# Substitutions in a minibinder against Cetobacterium thioredoxin

## The starting design

The target is thioredoxin from Cetobacterium, and the binder is a helical miniprotein of 68 residues.

Target sequence: MDMKTLYSAGMNFDAFMGTGIKSERDRIPKNYSRITMTEDEINIVKNIEKKINFLVSGEPWCMDFQLNVTVLKKFCELNPNFDMAIITKARGEKFLKPLMEVEEFKVPFIVPLTEEFEVCGDIFVERPKEIKKFVYEDVKMDYLKGQYLNETIKDLIEMITKK

Starting binder sequence: MSEREEEFVARVSELLRAAGVTDPALRRASALHMLEQFEGYGLDGMDEEDRRIMAARAANSALVLLSD

Backbone model:
Amino acid sequence: MDMKTLYSAGMNFDAFMGTGIKSERDRIPKNYSRITMTEDEINIVKNIEKKINFLVSGEPWCMDFQLNVTVLKKFCELNPNFDMAIITKARGEKFLKPLMEVEEFKVPFIVPLTEEFEVCGDIFVERPKEIKKFVYEDVKMDYLKGQYLNETIKDLIEMITKK
Amino acid sequence: MSEREEEFVARVSELLRAAGVTDPALRRASALHMLEQFEGYGLDGMDEEDRRIMAARAANSALVLLSD
Repeated sequence: MDMKTLYSAGMNFDAFMGTGIKSERDRIPKNYSRITMTEDEINIVKNIEKKINFLVSGEPWCMDFQLNVTVLKKFCELNPNFDMAIITKARGEKFLKPLMEVEEFKVPFIVPLTEEFEVCGDIFVERPKEIKKFVYEDVKMDYLKGQYLNETIKDLIEMITKK
Repeated sequence: MSEREEEFVARVSELLRAAGVTDPALRRASALHMLEQFEGYGLDGMDEEDRRIMAARAANSALVLLSD
């Protein structure tokens, strides 16, 4: 299965979360309300001129997905050049992992693609880089409360601004 | 394993059987693999409807992973 076919089989964010159980769906407005972007960050996102198709592998039950992909949804709202398609973790493991040639596959797995469905930037896997510097149990409660969403914003901006 | 975890494994296993996975050891191994994906996601806090939905999603994912 190629990247374009896999992307075409994905769902948009609202449709994907609509398949979730009530508690999964109900967390989205709370997580969205916790996103705070500076004026500079908003302008950077809005001013990206290239089209980016974000292929995301994830699950509605995954807290890392809910925190970090909700930020990506906001990026897509800010810039009409951005689009997103979400596939399940299983489809990611089966079809996306081999295409990306990675040894580990954790979700959310976010791949920026060109209009031709070629990889055009660094990927985002699971959690922001800053969280990965810690023993997870030491930061878990603060992270799950959304206190590191600023780090997710930084990592996604690096992804979309890579030349 | 807890009673809710045994329930989940049994439900996924039965859904895989109904979908044509004939090997009982493979059904159980697949269901256990799906249970581990939750990493502390609490089955005890879910009502019956949500537990059925979780098992159905897990079975569908297991079938993807087992497919050629």

All structures and binding outcomes here are predictions from modeled complexes, and none is measured.

The binder meets the target with its second and third helices and nearby loops. Binder Q37, F38, Y41 and M54 gather around target W61, while binder M46, D50 and I53 rest against target I21. Target E24 takes a hydrogen bond from Y41 and a salt bridge from R57, and target K89 hydrogen-bonds to Q37. Near the binder's C-terminus, V64 and L65 lie on the target helix bearing A90, R91 and E93, and S67 makes a backbone hydrogen bond to target K94.

Each variant is built on the best design so far and compared with it.

## Y41F and L65N

The verdict on Y41F with L65N is reduced predicted binding. The variant has no reliable pose, so only the old contacts can guide us. Phenylalanine lacks the hydroxyl that loop residue Y41 offers target E24, and asparagine is more polar than the leucine lying on target A90 and E93. Either change could be responsible, and both are dropped.

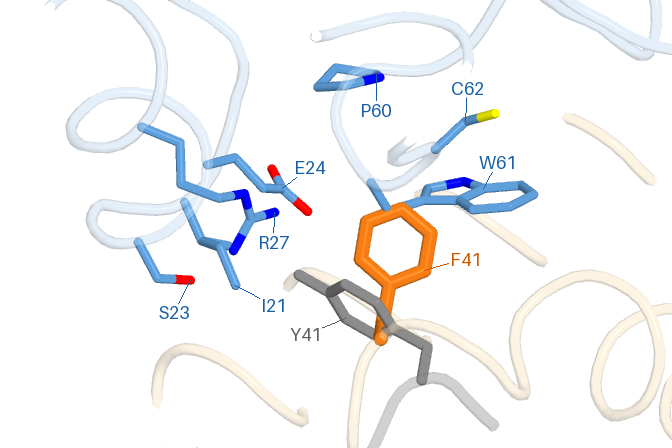
Y41F is laid onto the earlier pose near target E24 and W61, with the old side chain gray, the new one orange and target residues blue. Dashes in these pictures mark polar contacts in a single prediction; the text goes by what most predictions agree on, which may be fewer bonds.

## I53R

For I53R, the prediction is a loss. In helix 3, isoleucine covers target I21, whereas arginine brings a long, charged side chain. Losing that nonpolar contact may be the cost, though the model cannot place this variant with confidence. The starting design stays.

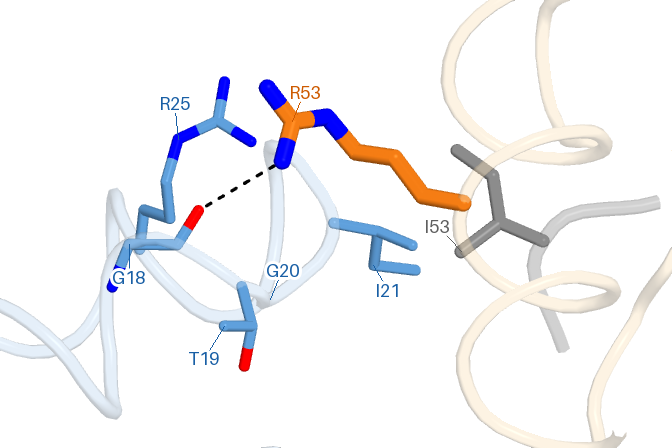
I53R is shown near target G20, I21 and R25.

## V64Y

With V64Y in place, the binder is predicted to hold the target far more loosely. Valine in helix 3 fits against target A90 and R91. No dependable pose emerges for tyrosine, whose ring may be too large for that space. Valine is kept.

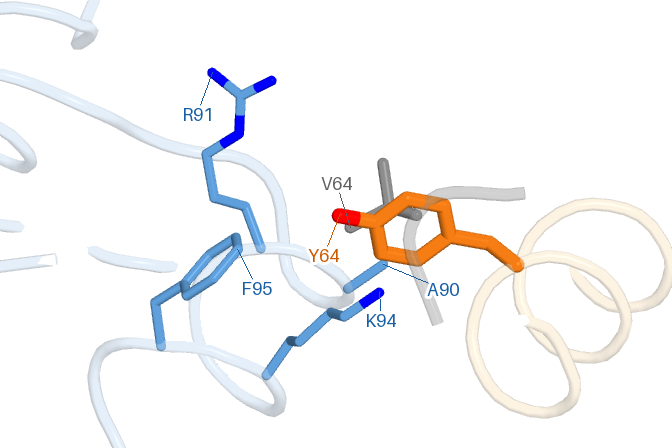
V64Y is shown near target A90, R91, K94 and F95.

## I53R, M54R, L65Y and S67D

In the variant combining I53R, M54R, L65Y and S67D, predicted binding is stronger than in the best design so far. Binder R54 keeps methionine's contact with target W61 and adds a salt bridge to target E24, as suits a long aliphatic stem with a charged tip. Binder R57 switches from E24 to target E59.

Y65 lies on target A90 and E93 as leucine did, but also hydrogen-bonds to E93. D67 preserves the backbone bond to target K94, and binder V64 gains one. On the other side of the balance, binder Q37 loses its hydrogen bond to K89, and R53 leaves I21 to sit near the like charge of target R25.

No single substitution can take the credit, and I53R, unfavorable alone, may be a passenger or may depend on its new neighbors. All four are carried forward.

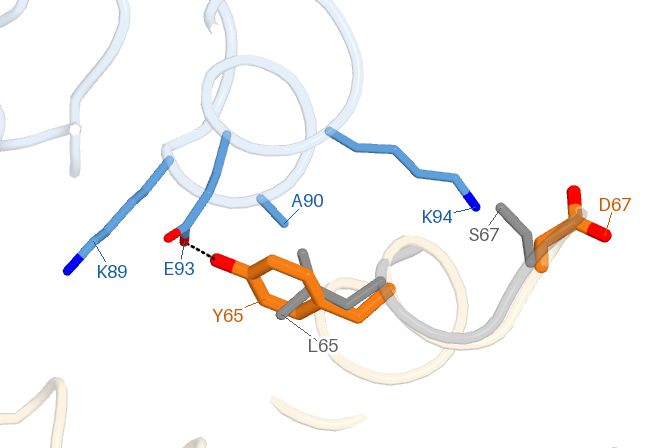
L65Y and S67D are shown with target A90, E93 and K94.

## V64F

Predicted affinity with V64F falls far below that of the best design so far. Valine now nestles against target A90, R91 and K94, and the phenylalanine variant finds no convincing pose. Since both aromatic replacements fare badly, bulk is a likelier problem than tyrosine's hydroxyl. V64 stays.

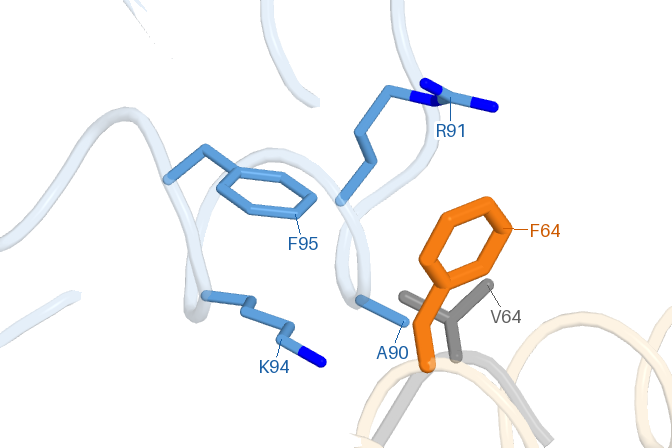
V64F is shown beside target A90, R91, K94 and F95.

## S61V and L66P

The verdict on S61V with L66P is greatly reduced predicted binding. Both sit in helix 3, where S61 only grazes target E59 and A90, and L66 brushes K94. Such light contacts explain little, and the new pose is uncertain. Proline could distort the helix end, or valine could crowd the interface. Neither is kept.

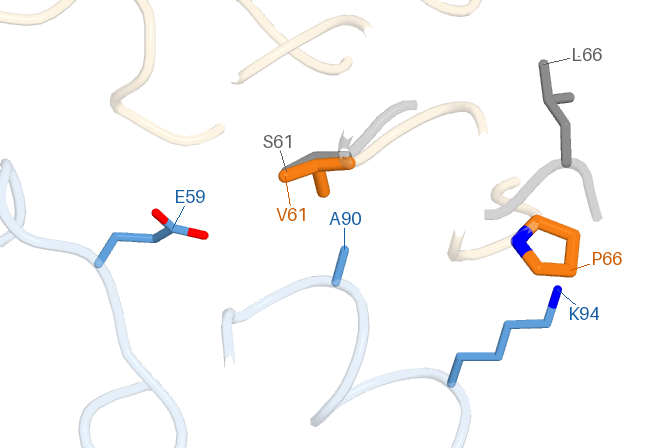
S61V and L66P are laid onto the earlier pose near target E59, A90 and K94.

## R54K, S61R, Y65I and L66F

For R54K, S61R, Y65I and L66F together, the prediction is a large loss, with no trustworthy pose. Lysine keeps the charge facing target E24 but lacks arginine's flat tip. Isoleucine cannot reproduce tyrosine's hydrogen bond to target E93, and positions 61 and 66 both grow bulkier. These effects cannot be separated, and the set is discarded.

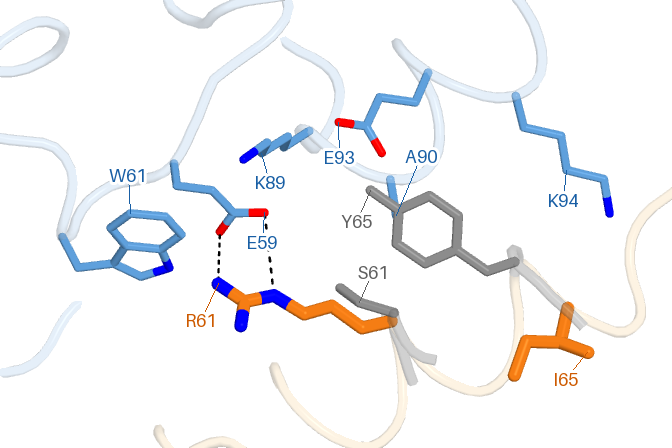
Y65I and S61R are shown near target E59, W61, A90 and E93.

## R54I and Y65K

With R54I and Y65K, the binder is expected to bind far more loosely. I54 touches target I21, giving up E24 and W61, while K65 has no lasting contact in place of tyrosine's hold on A90 and E93.

The interface also rearranges. Binder F38 moves from W61 to I21, M46 leaves I21, and Q37 leaves K89. New hydrogen bonds from binder D50 and R53 to the target backbone at K22 and G20 apparently do not compensate. R54 and Y65 remain.

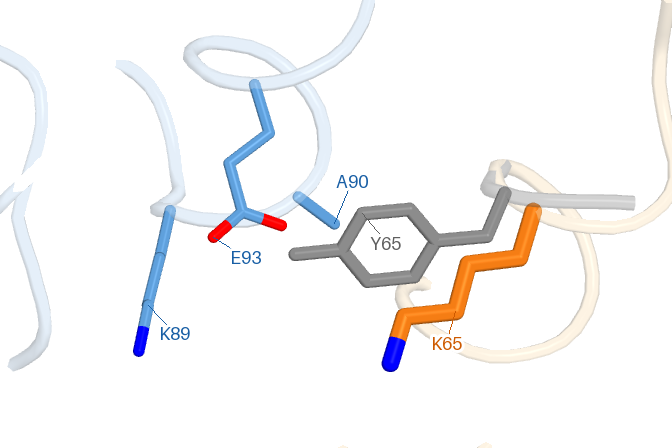
Y65K is shown with target K89, A90 and E93.

## E36R

In the E36R variant, modeled binding is stronger than in the best design so far. Neither residue at this helix 2 position touches the target consistently, and the contact gained lies elsewhere, between binder Y41 and target M63. The charge reversal may act indirectly, but the contacts do not settle why it helps. R36 is carried forward.

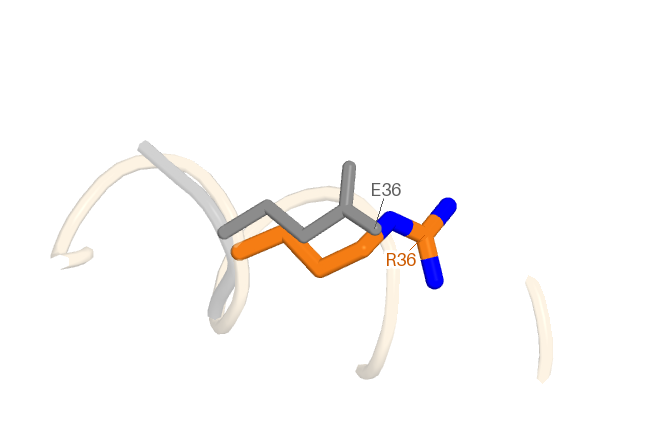
E36R is shown with no target residue close enough to draw.

## Y41K and D67S

Predicted affinity with Y41K and D67S improves on the best design so far. Y41 lies against target W61, C62 and M63, whereas K41 makes no stable contact, so the ring appears dispensable here. Restoring serine at 67 keeps the backbone bond to target K94 and adds a further hydrogen bond to it. That bond may contribute, though the pair is not tested separately. Both are kept.

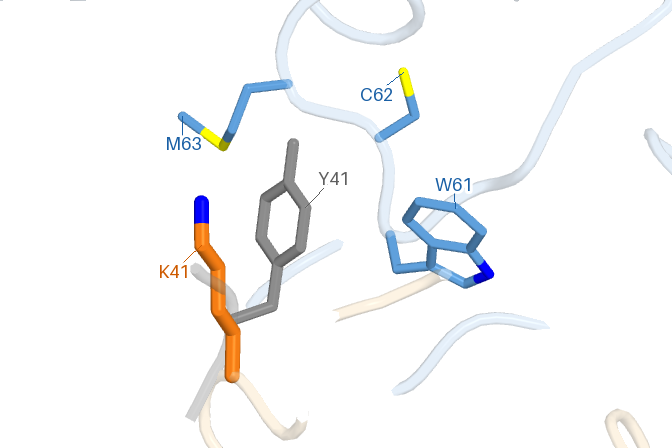
Y41K is shown near target W61, C62 and M63.

## F38M and R53D

The verdict on F38M with R53D is essentially unchanged predicted binding. Methionine takes over phenylalanine's contact with target W61, although binder Q37 loses its own. D53 gives up arginine's hydrogen bonds to the target backbone at G18 and G20, but also removes the like charge near R25. These effects may cancel. The best design so far stands.

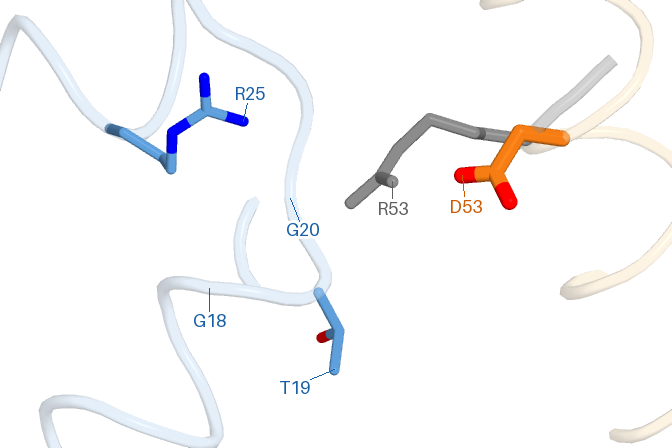
R53D is shown near target G18, G20 and R25.

## Q37E and V64T

For Q37E with V64T, the prediction is a large loss. E37 trades packing on target W61 and K89 for a salt bridge to K89. T64 retains A90, R91 and the backbone bond to K94, but no longer packs against K94. Binder R57 shifts from target T19 and P60 toward W61 and T88.

Threonine is close to valine in size, so its polarity may matter, but Q37E could equally be responsible. A new salt bridge does not guarantee a better design, and both are dropped.

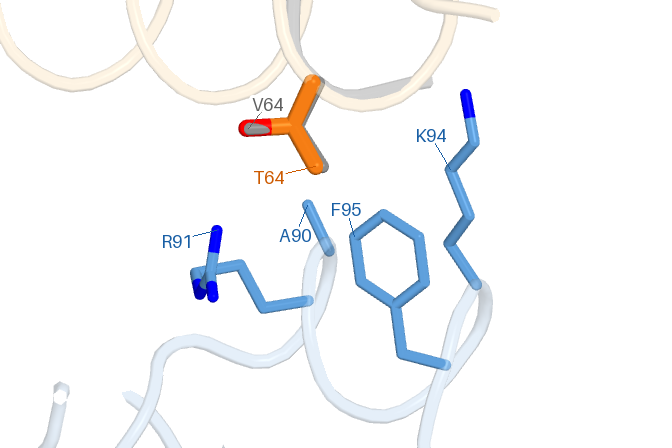
V64T is shown with target A90, R91, K94 and F95.

## F38Y

With F38Y in helix 2, the binder is predicted to bind far more loosely. The ring still meets target W61, while binder Q37 loses that contact. The same loss accompanies F38M with R53D at no net cost, so it is an incomplete explanation. Perhaps the added hydroxyl fits poorly in a site that accepts nonpolar side chains. F38 stays.

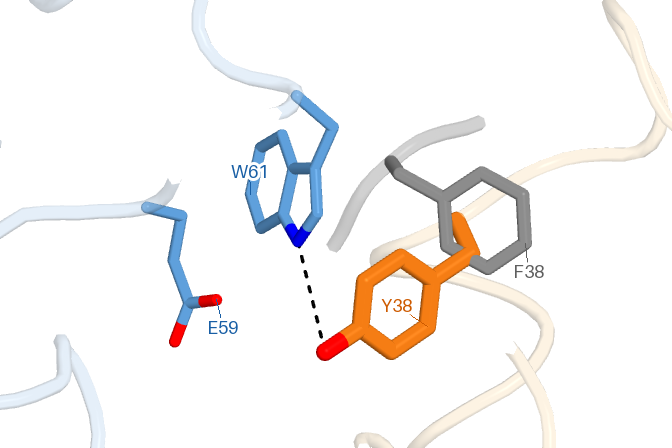
F38Y is shown near target E59 and W61.

## R53K, R54A, Y65F and L66I

In the variant with R53K, R54A, Y65F and L66I, predicted binding is far weaker than in the best design so far, and the pose is unresolved. Alanine cannot form the salt bridge to target E24, and phenylalanine lacks a hydroxyl for E93. Those are plausible costs, but lysine near target G18 and G20 or isoleucine near K94 may also matter. None is retained.

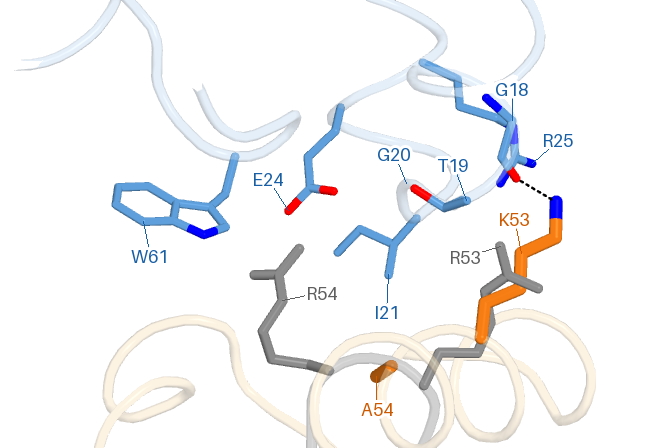
R53K and R54A are shown near target G18, G20, E24, R25 and W61.

## D50Q

Predicted affinity with D50Q is greatly diminished. Both side chains rest on target I21 from helix 3, and the contact lost is binder R53's hydrogen bond to the G18 backbone. Aspartate may help orient R53 or complement nearby positive charges, but the contacts hardly explain so large a drop. D50 stays.

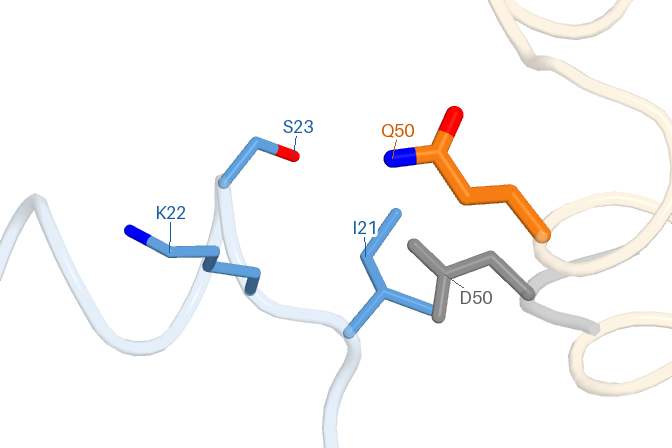
D50Q is shown with target I21, K22 and S23.

## D50E, R53Q, R54M and S67P

The verdict on D50E, R53Q, R54M and S67P is much reduced predicted binding, without a credible pose. The set lengthens the acid beside target I21, neutralizes position 53, removes the charge paired with target E24, and replaces the serine bonded to K94. The main cause cannot be identified, and all four are discarded.

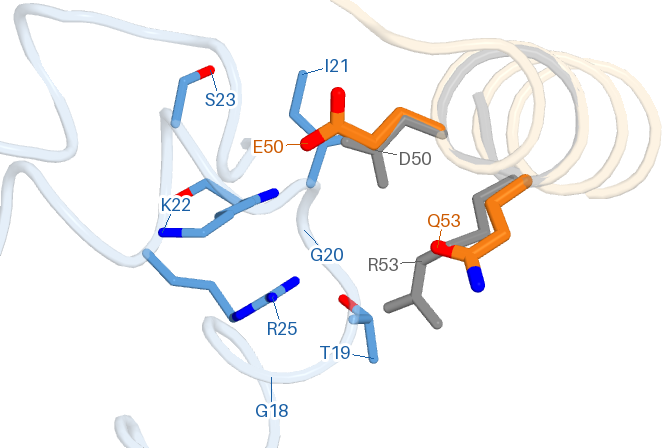
R53Q and D50E are laid onto the earlier pose near target G18, G20, I21 and R25.

## D50Y and R53L

For D50Y with R53L, the prediction is a large loss. Hydrophobic side chains might seem suited to target I21, yet the model finds no secure placement. Tyrosine may crowd that loop, and leucine's side chain cannot hydrogen-bond to G18 or G20. Neither is kept.

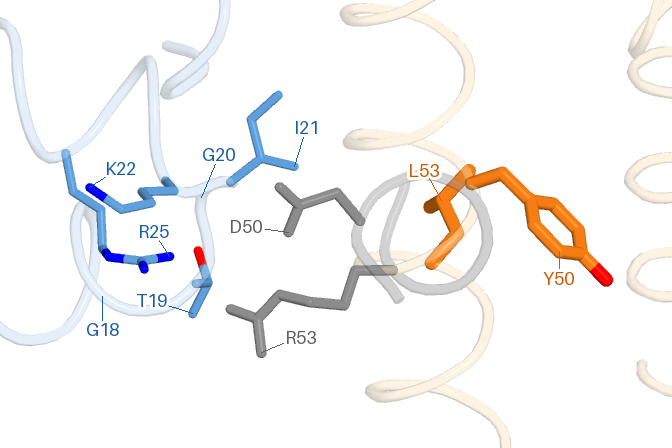
R53L and D50Y are laid onto the earlier pose near target G18, G20, I21 and K22.

## M46Y

With M46Y, the binder is expected to bind more loosely. Methionine reaches from a binder loop to target I21, while tyrosine makes no persistent contact. A flexible chain probably adapts to this spot better than a rigid ring. M46 stays.

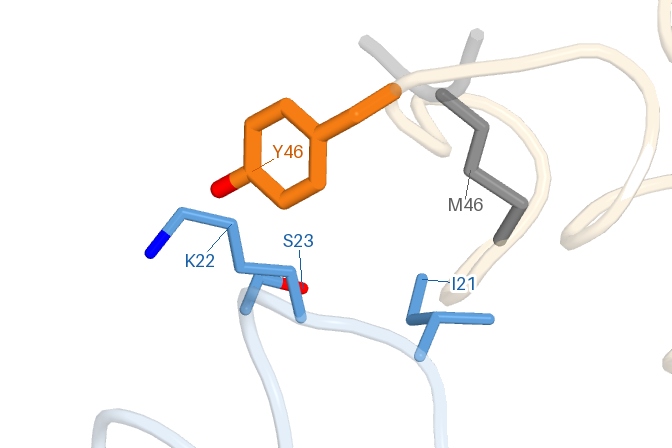
M46Y is shown near target I21, K22 and S23.

## F38L and V64K

In the variant with F38L and V64K, predicted binding is far weaker than in the best design so far, and no reliable pose appears. Leucine offers target W61 less surface, while lysine puts a long, positive side chain beside target R91 and K94. Either could be costly, and both are dropped.

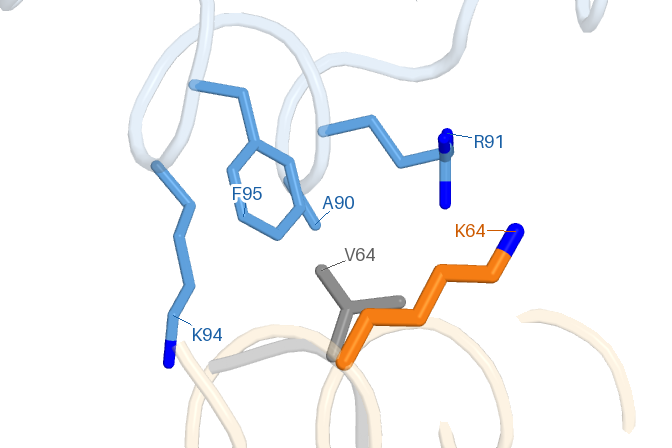
V64K is laid onto the earlier pose near target A90, R91, K94 and F95.

## The final design

The best design overall carries E36R, Y41K, I53R, M54R and L65Y, with position 67 back to serine. It is predicted to bind far better than the start, with a confidently modeled interface.

Final binder sequence: MSEREEEFVARVSELLRAAGVTDPALRRASALHMLRQFEGKGLDGMDEEDRRRRAARAANSALVYLSD

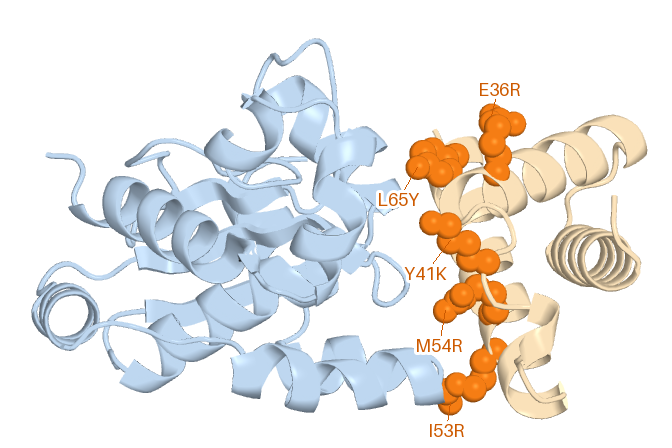
The final complex is shown with the target pale blue, the binder pale orange and side chains that differ from the start as orange spheres.

## What this target wants from a binder

Against the target helix spanning A90 to K94, the predictions favor compact, nonpolar valine at binder position 64. Beside it, they favor tyrosine at 65 to pack and hydrogen-bond to E93, and serine at 67 to bond with K94.

Around target W61, they favor glutamine at 37, a nonpolar residue at 38, and arginine at 54, which also pairs with E24. Binder R57, never substituted, links target T19, E59 and P60. The support for Q37, R54, Y65 and S67 comes from combined substitutions.

At target I21, flexible M46 and short, acidic D50 are preferred. Position 53 appears more context-dependent, since arginine bonds to the target backbone but aspartate is tolerated alongside F38M. R36 and K41 belong to the favored design without steady target contacts.

The clearest changes to avoid, each predicted to weaken binding on its own, are aromatic rings at 64, tyrosine at 38 or 46, and glutamine at 50.